Engineer: The target is a DUF3617 domain-containing protein from Halomonas chromatireducens. Its site spans strands and loops, mixing hydrophobic and acidic side chains. The binder is a nanobody, numbered sequentially rather than by antibody convention.

Target: MPFRSLLAATVLMLPLTAVAESPNIVPGQWQFTSTTSVEGDMPIPDQTESHQECIVQGDLDDADFQFLEVEEGCELLEHNVSADGVDYKMVCHADGGQADIDGRMDFLGERVEGSVNIQTDSPMGEMTMNTTIEGERLGDC

Starting nanobody: EVQLVESGGGVVQPGGSLRLSCVASRINYVIFFMAWYRQTPGNQRDWLATISSAGVAFYADSVKGRFTVSRDNAKNTVYLQMNSLRPEDTALYYCRDLIFQYWGQGTLVTVSS

Predicted structure:
């Protein structure tokens, strides 16, 4: 899963282009780990995925965190991008239900830390889903 | 109202294969997380697999290596490919939208000689 896709795994976004600064990420070989937990009436085990990828400067120069593709039925409420991170808030509606989505990623040079929280309220009940994301530079590719 | 409709169930011999489909309708967004469950009489529904909108999949140990979940976002459809079926896989299979917690009606899979 590409580095940018970790943040987008739970959210799709519409094109909107603006580039402010390069992310504070050192190119190299990276290990990413994400863990998703779901709290609700029919629990699932926590779901952990790990992968490594080689991040080169071109990947960082091409990364467009200002570009958020927002799917039909969703509205972007907040979107803040800097060299030190990205955060956003979004709301999505389905018939009779609402999902509030809060995502962030901190760019810490040789580490990244992030989370996506989804809270729903629908006729079927309440649900909370949390994904934590951790990345660590392991060295040169 | 979101509606999830499973299909593809049926009767199959042990060792056989089936592909289940779950089509979502009356929605205006890509379903972010979908899951498959199954249920035998007198028991709670058991989780089998989850797939994110990005196609990242997770499996219960009991089906890992035999079942594969996939999705086609353009069709709002999630699939469960079931291979090497065993009599203990006989159950009513449900798909679920984990975000809004909708359930489908279920599709019956029977594995018997």

Analyst: All structures and binding effects here are computed, not measured. Each round builds on the best design so far, the parent sequence.

Engineer: In the nanobody, does arginine in place of Asn28, with tyrosine in place of Phe58, help or hurt?

Analyst: It hurts predicted binding. In the parent sequence, CDR1's Asn28 hydrogen-bonds backbone to backbone with target Gly73, and CDR2's Phe58 lies along target Gln47, Thr48 and Glu49. The variant cannot be placed reliably, so the cause is unclear.

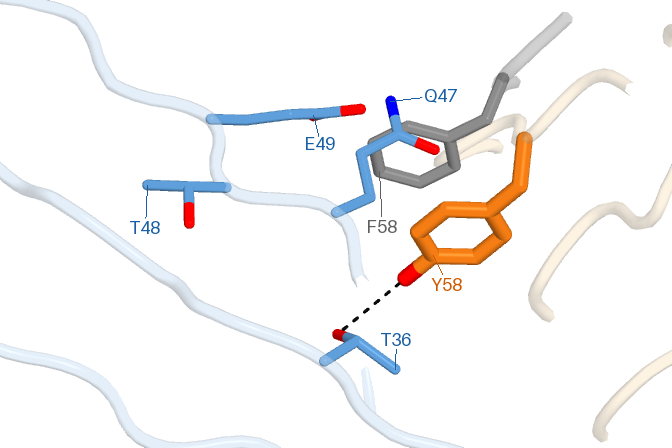
Tyrosine in place of Phe58 near target Gln47, Thr48 and Glu49, with the old side chain gray, the new orange and the target blue. Dashes in these pictures mark polar contacts in a single prediction; the discussion ignores those that don't recur across predictions.

Engineer: With lysine in place of Asn28 and phenylalanine in place of Leu98, does the binder hold on any differently?

Analyst: Yes, its predicted hold is far weaker. CDR3's Leu98 originally touches target Met129. A ring might crowd that spot, but no dependable structure emerges, and the lysine could equally be responsible.

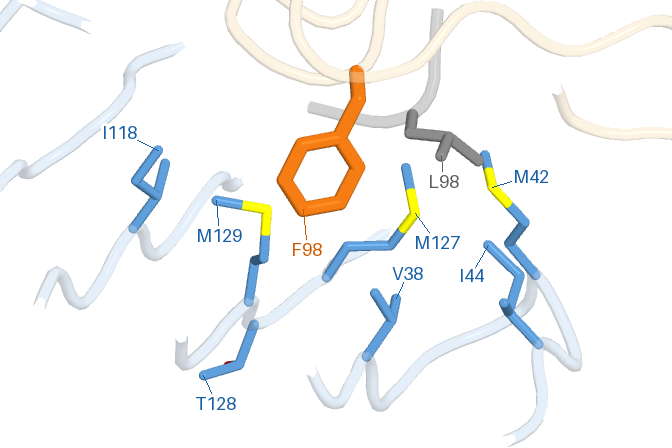
Phenylalanine in place of Leu98 near target Ile44, Met127 and Met129.

Engineer: Does binding get worse or better with proline in place of Val30?

Analyst: Better, the predictions say, so proline carries forward. This CDR1 position keeps touching target Glu71 and trades target Leu12 for Cys74. Proline's rigid ring may steady the loop, outweighing binder Tyr102's lost hydrogen bond to target Asp95.

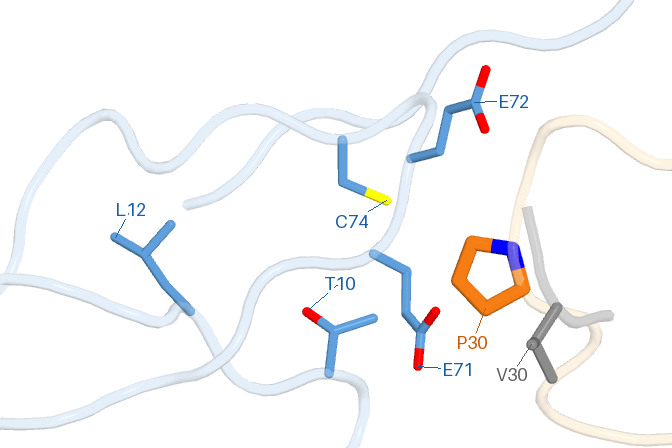
Proline in place of Val30 near target Leu12, Glu71 and Cys74.

Engineer: With proline in place of Asn28, aspartate in place of Pro30 and asparagine in place of Phe58, is less affinity retained?

Analyst: No, modelled affinity rises, and all three stay. Pro28 rests against target Cys74, where Asn28 only grazed the surface. Asn58 keeps contact with target Gln47 and adds a hydrogen bond to target Thr48's backbone. These gains may offset putting Asp30 beside the similarly negative target Glu71.

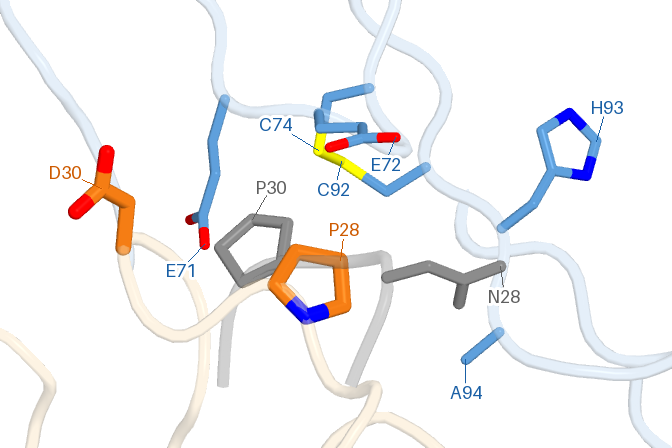
Aspartate in place of Pro30 and proline in place of Asn28 near target Glu71 and Cys74, with the old binder overlaid on the new pose.

Engineer: Does phenylalanine in place of Ile31, with aspartate in place of Asn58, give the target a stronger partner?

Analyst: No, a weaker one is predicted. CDR1's Ile31 nestles against target Val11 and Cys92, whereas phenylalanine makes only glancing contact. Asp58 loses the bond to target Thr48's backbone, plausibly because aspartate lacks asparagine's hydrogen-bond donor.

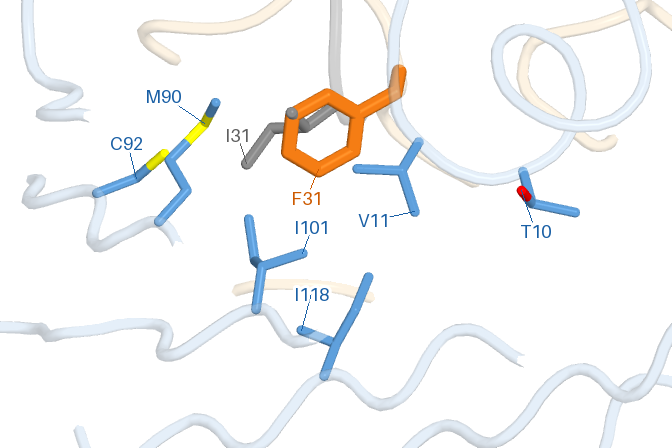
Phenylalanine in place of Ile31 near target Val11 and Cys92.

Engineer: Would tyrosine in place of Arg26, lysine in place of Phe100 and tryptophan in place of Tyr102 be worth keeping?

Analyst: No, computed binding declines sharply. CDR3's Phe100 sits among target residues including Ala94, Gly97 and Thr120. Lysine instead forms a salt bridge with target Glu71, and the binder shifts. Position 102 moves from target Met124 to Ala94, while Tyr26 finds no lasting contact. Losing the phenyl ring probably matters, though it isn't isolated here.

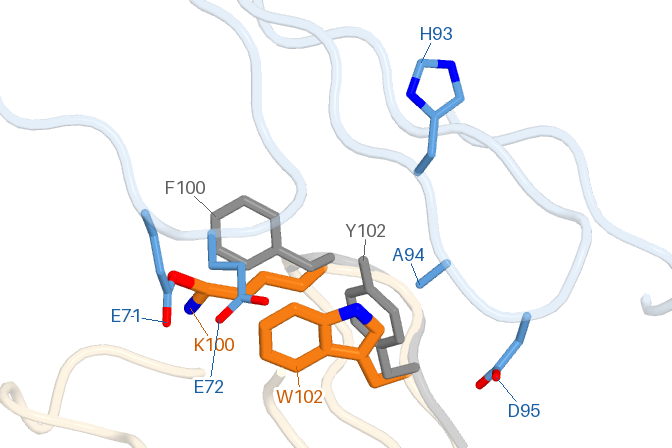
Lysine in place of Phe100 and tryptophan in place of Tyr102 near target Glu71 and Ala94, with the old binder overlaid on the new pose.

Engineer: Do threonine in place of Ile31, tyrosine in place of Asn58 and histidine in place of Phe100 help or hurt?

Analyst: They hurt predicted binding badly. No trustworthy arrangement emerges. Threonine and histidine are more polar than what they replace, which may weaken the packing around target Cys92.

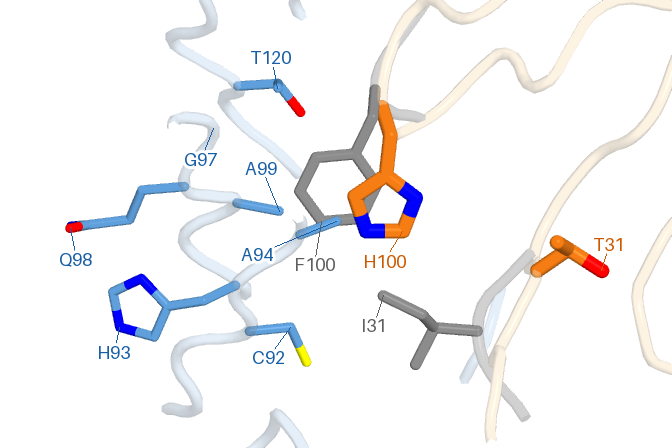
Histidine in place of Phe100 and threonine in place of Ile31, overlaid on the earlier pose near target Cys92 and Ala94.

Engineer: With leucine in place of Ile31 and isoleucine in place of Leu98, does the hold change?

Analyst: Not really; it is predicted to be about the same, so the parent sequence stays. Leu31 keeps target Cys92 and trades Val11 for Ile101. Ile98 reaches target Val38, while binder Phe100 loses some packing. These similar hydrophobic side chains seem to redistribute contact without net gain.

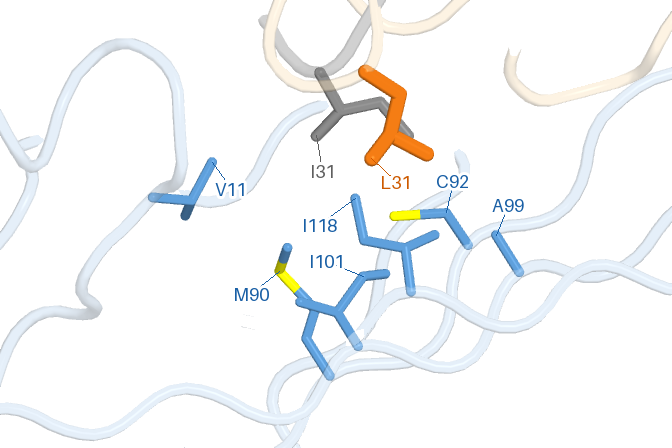
Leucine in place of Ile31 near target Val11, Cys92 and Ile101.

Engineer: Is binding worse or better with glutamate in place of Arg96 and valine in place of Ile99?

Analyst: Better, by prediction, and both CDR3 substitutions are kept. Position 96 exchanges a salt bridge with target Asp41 for a like-charge pairing, which looks unfavorable. However, binder Gln101 and Trp103 now hydrogen-bond to Asp41, perhaps because arginine's departure frees it. Val99 keeps its backbone bond to target Thr120 and moves from target Ile118 and Met129 to Met127.

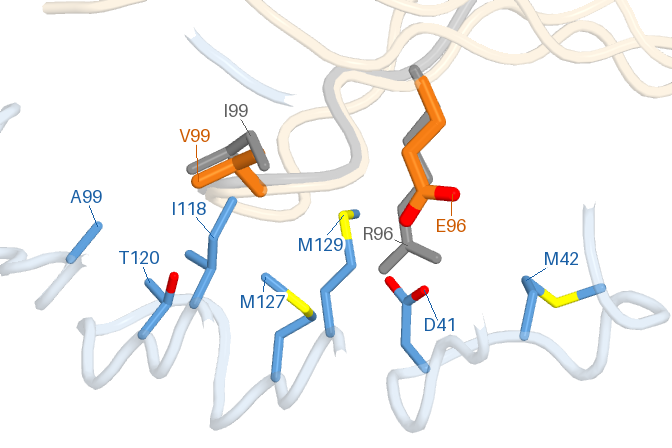
Valine in place of Ile99 and glutamate in place of Arg96 near target Asp41, Thr120 and Met127.

Engineer: With arginine in place of Asn58, threonine in place of Val99 and glutamine in place of Phe100, is less affinity retained?

Analyst: Yes, far less is expected. The variant's placement is uncertain, but polar replacements may poorly suit the surfaces that Val99 and Phe100 cover, around target Met127 and Ala94.

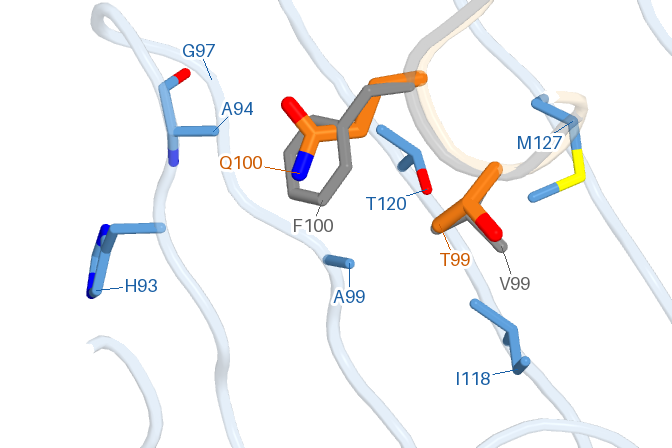
Glutamine in place of Phe100 and threonine in place of Val99, overlaid on the earlier pose near target Ala94, Thr120 and Met127.

Engineer: Does glutamate in place of Asp30, with arginine in place of Glu96, make a stronger partner?

Analyst: No, a weaker one, as modelled. Glu30 keeps a negative charge near target Glu71 but loses the packing there. Arg96 restores the salt bridge to target Asp41, while binder Gln101 loses its contacts with that residue. A salt bridge can apparently cost neighboring interactions.

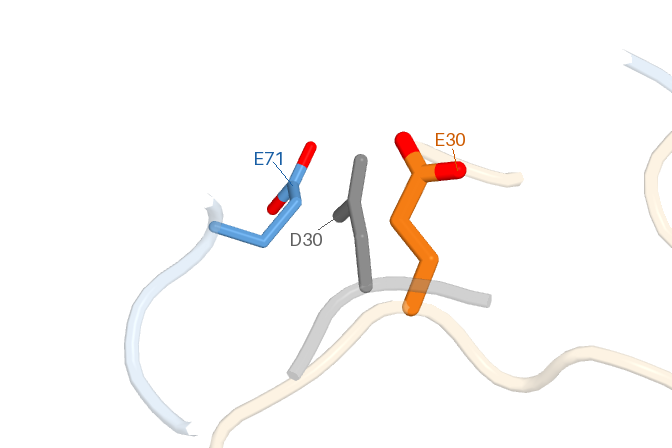
Glutamate in place of Asp30 beside target Glu71.

Engineer: Would alanine in place of Ile31 and tyrosine in place of Val99 be worth adopting?

Analyst: No, predicted binding falls steeply. Position 31 makes little contact before or after. Tyr99 reaches target Ile118 and Met129 but loses the backbone bond to target Thr120, and the binder moves, suggesting the ring is too bulky.

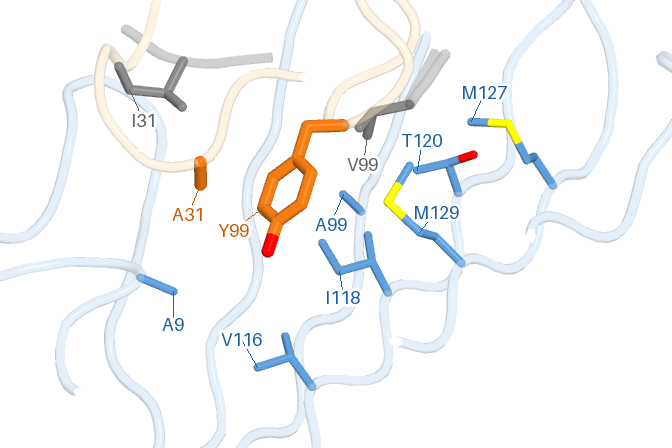
Tyrosine in place of Val99 and alanine in place of Ile31 near target Ala9, Ile118, Thr120 and Met129.

Engineer: Do proline in place of Asp30 and threonine in place of Ala57 help or hurt?

Analyst: They help predicted binding, and both carry forward. Pro30 removes the like charge beside target Glu71 and fits against target Glu71, Cys74 and Cys92. Binder Arg26 gains a salt bridge to that glutamate. CDR2's position 57 has no persistent contact either way, so proline is the likelier contributor, though not separately tested here.

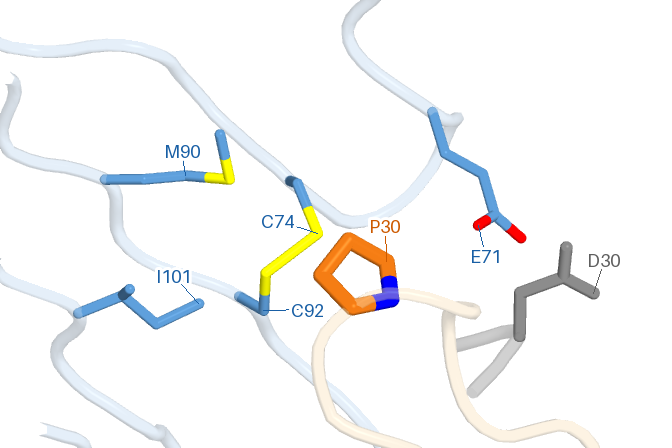
Proline in place of Asp30 near target Glu71, Cys74 and Cys92, with the old binder overlaid on the new pose.

Engineer: With valine in place of Ile27, tryptophan in place of Tyr29 and valine in place of Phe33, is the hold any different?

Analyst: Yes, it loses much of its predicted hold. In the parent sequence's CDR1, Ile27 skims target Ala94, Tyr29's backbone bonds to target Glu71, and Phe33 covers target Ile118 and Met129. Shrinking Phe33 might leave a gap, but no reliable structure is available to show it.

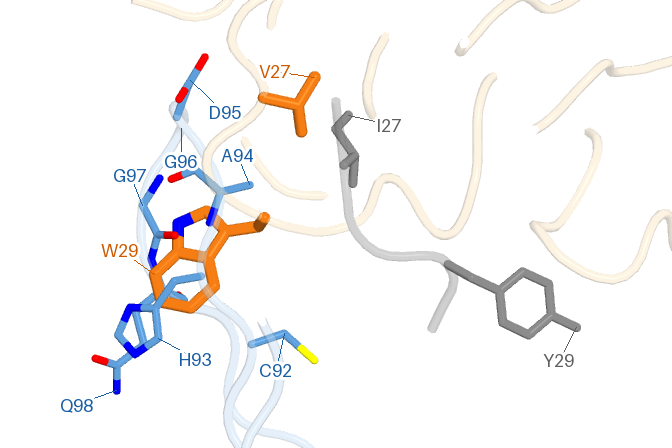
Tryptophan in place of Tyr29 and valine in place of Ile27, overlaid on the earlier pose near target His93, Ala94 and Asp95.

Engineer: Does binding get worse or better with tyrosine in place of Phe100?

Analyst: Far worse, according to the prediction. The ring still meets target Ala94, Gly97 and Gln98, and tyrosine hydrogen-bonds to target Cys92's backbone. But its own backbone bond to target Ser122 disappears, as does binder Arg26's salt bridge. Accommodating the hydroxyl seems to disturb the wider fit.

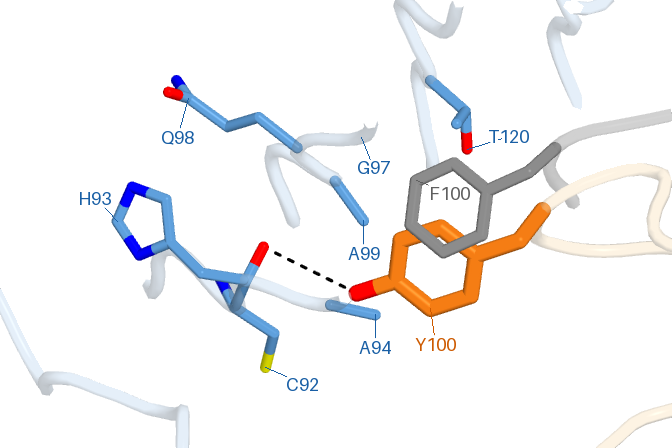
Tyrosine in place of Phe100 near target Cys92, Ala94 and Gly97.

Engineer: Which design comes out best overall?

Analyst: The one carrying Pro28, Pro30, Thr57, Asn58, Glu96 and Val99. Its interface is confidently modelled, and its predicted binding is far better than at the start.

Final nanobody: EVQLVESGGGVVQPGGSLRLSCVASRIPYPIFFMAWYRQTPGNQRDWLATISSAGVTNYADSVKGRFTVSRDNAKNTVYLQMNSLRPEDTALYYCEDLVFQYWGQGTLVTVSS

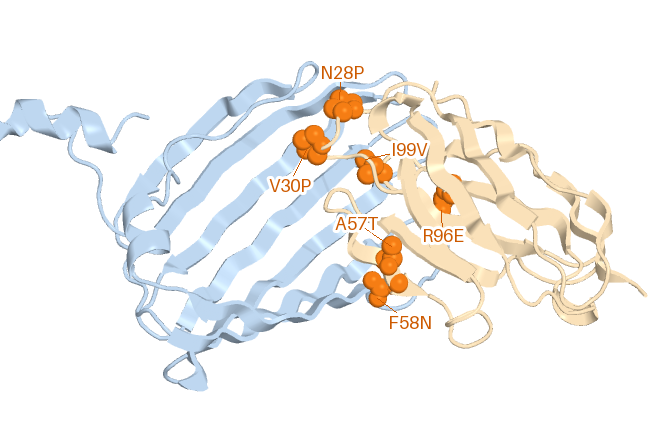
The final complex, with the target pale blue, the binder pale orange and substituted side chains as orange spheres.

Engineer: What does this target want from a binder?

Analyst: The predictions favor phenylalanine at binder position 100, against target Ala94 and Gly97, and a compact aliphatic residue at 99, its backbone bonded to target Thr120. They favor prolines at 28 and 30 near target Cys74, isoleucine or leucine at 31, and asparagine at 58 beside target Thr48. At target Asp41, they lean toward Glu96, with hydrogen bonds from Gln101 and Trp103, over Arg96's salt bridge.

They disfavor polar groups at 100, even an added hydroxyl, and more tentatively aromatic bulk at 31, 98 or 99 and positive charge at 28. Only proline at 30 and tyrosine at 100 are assessed alone, so the other preferences are inferred from combined substitutions.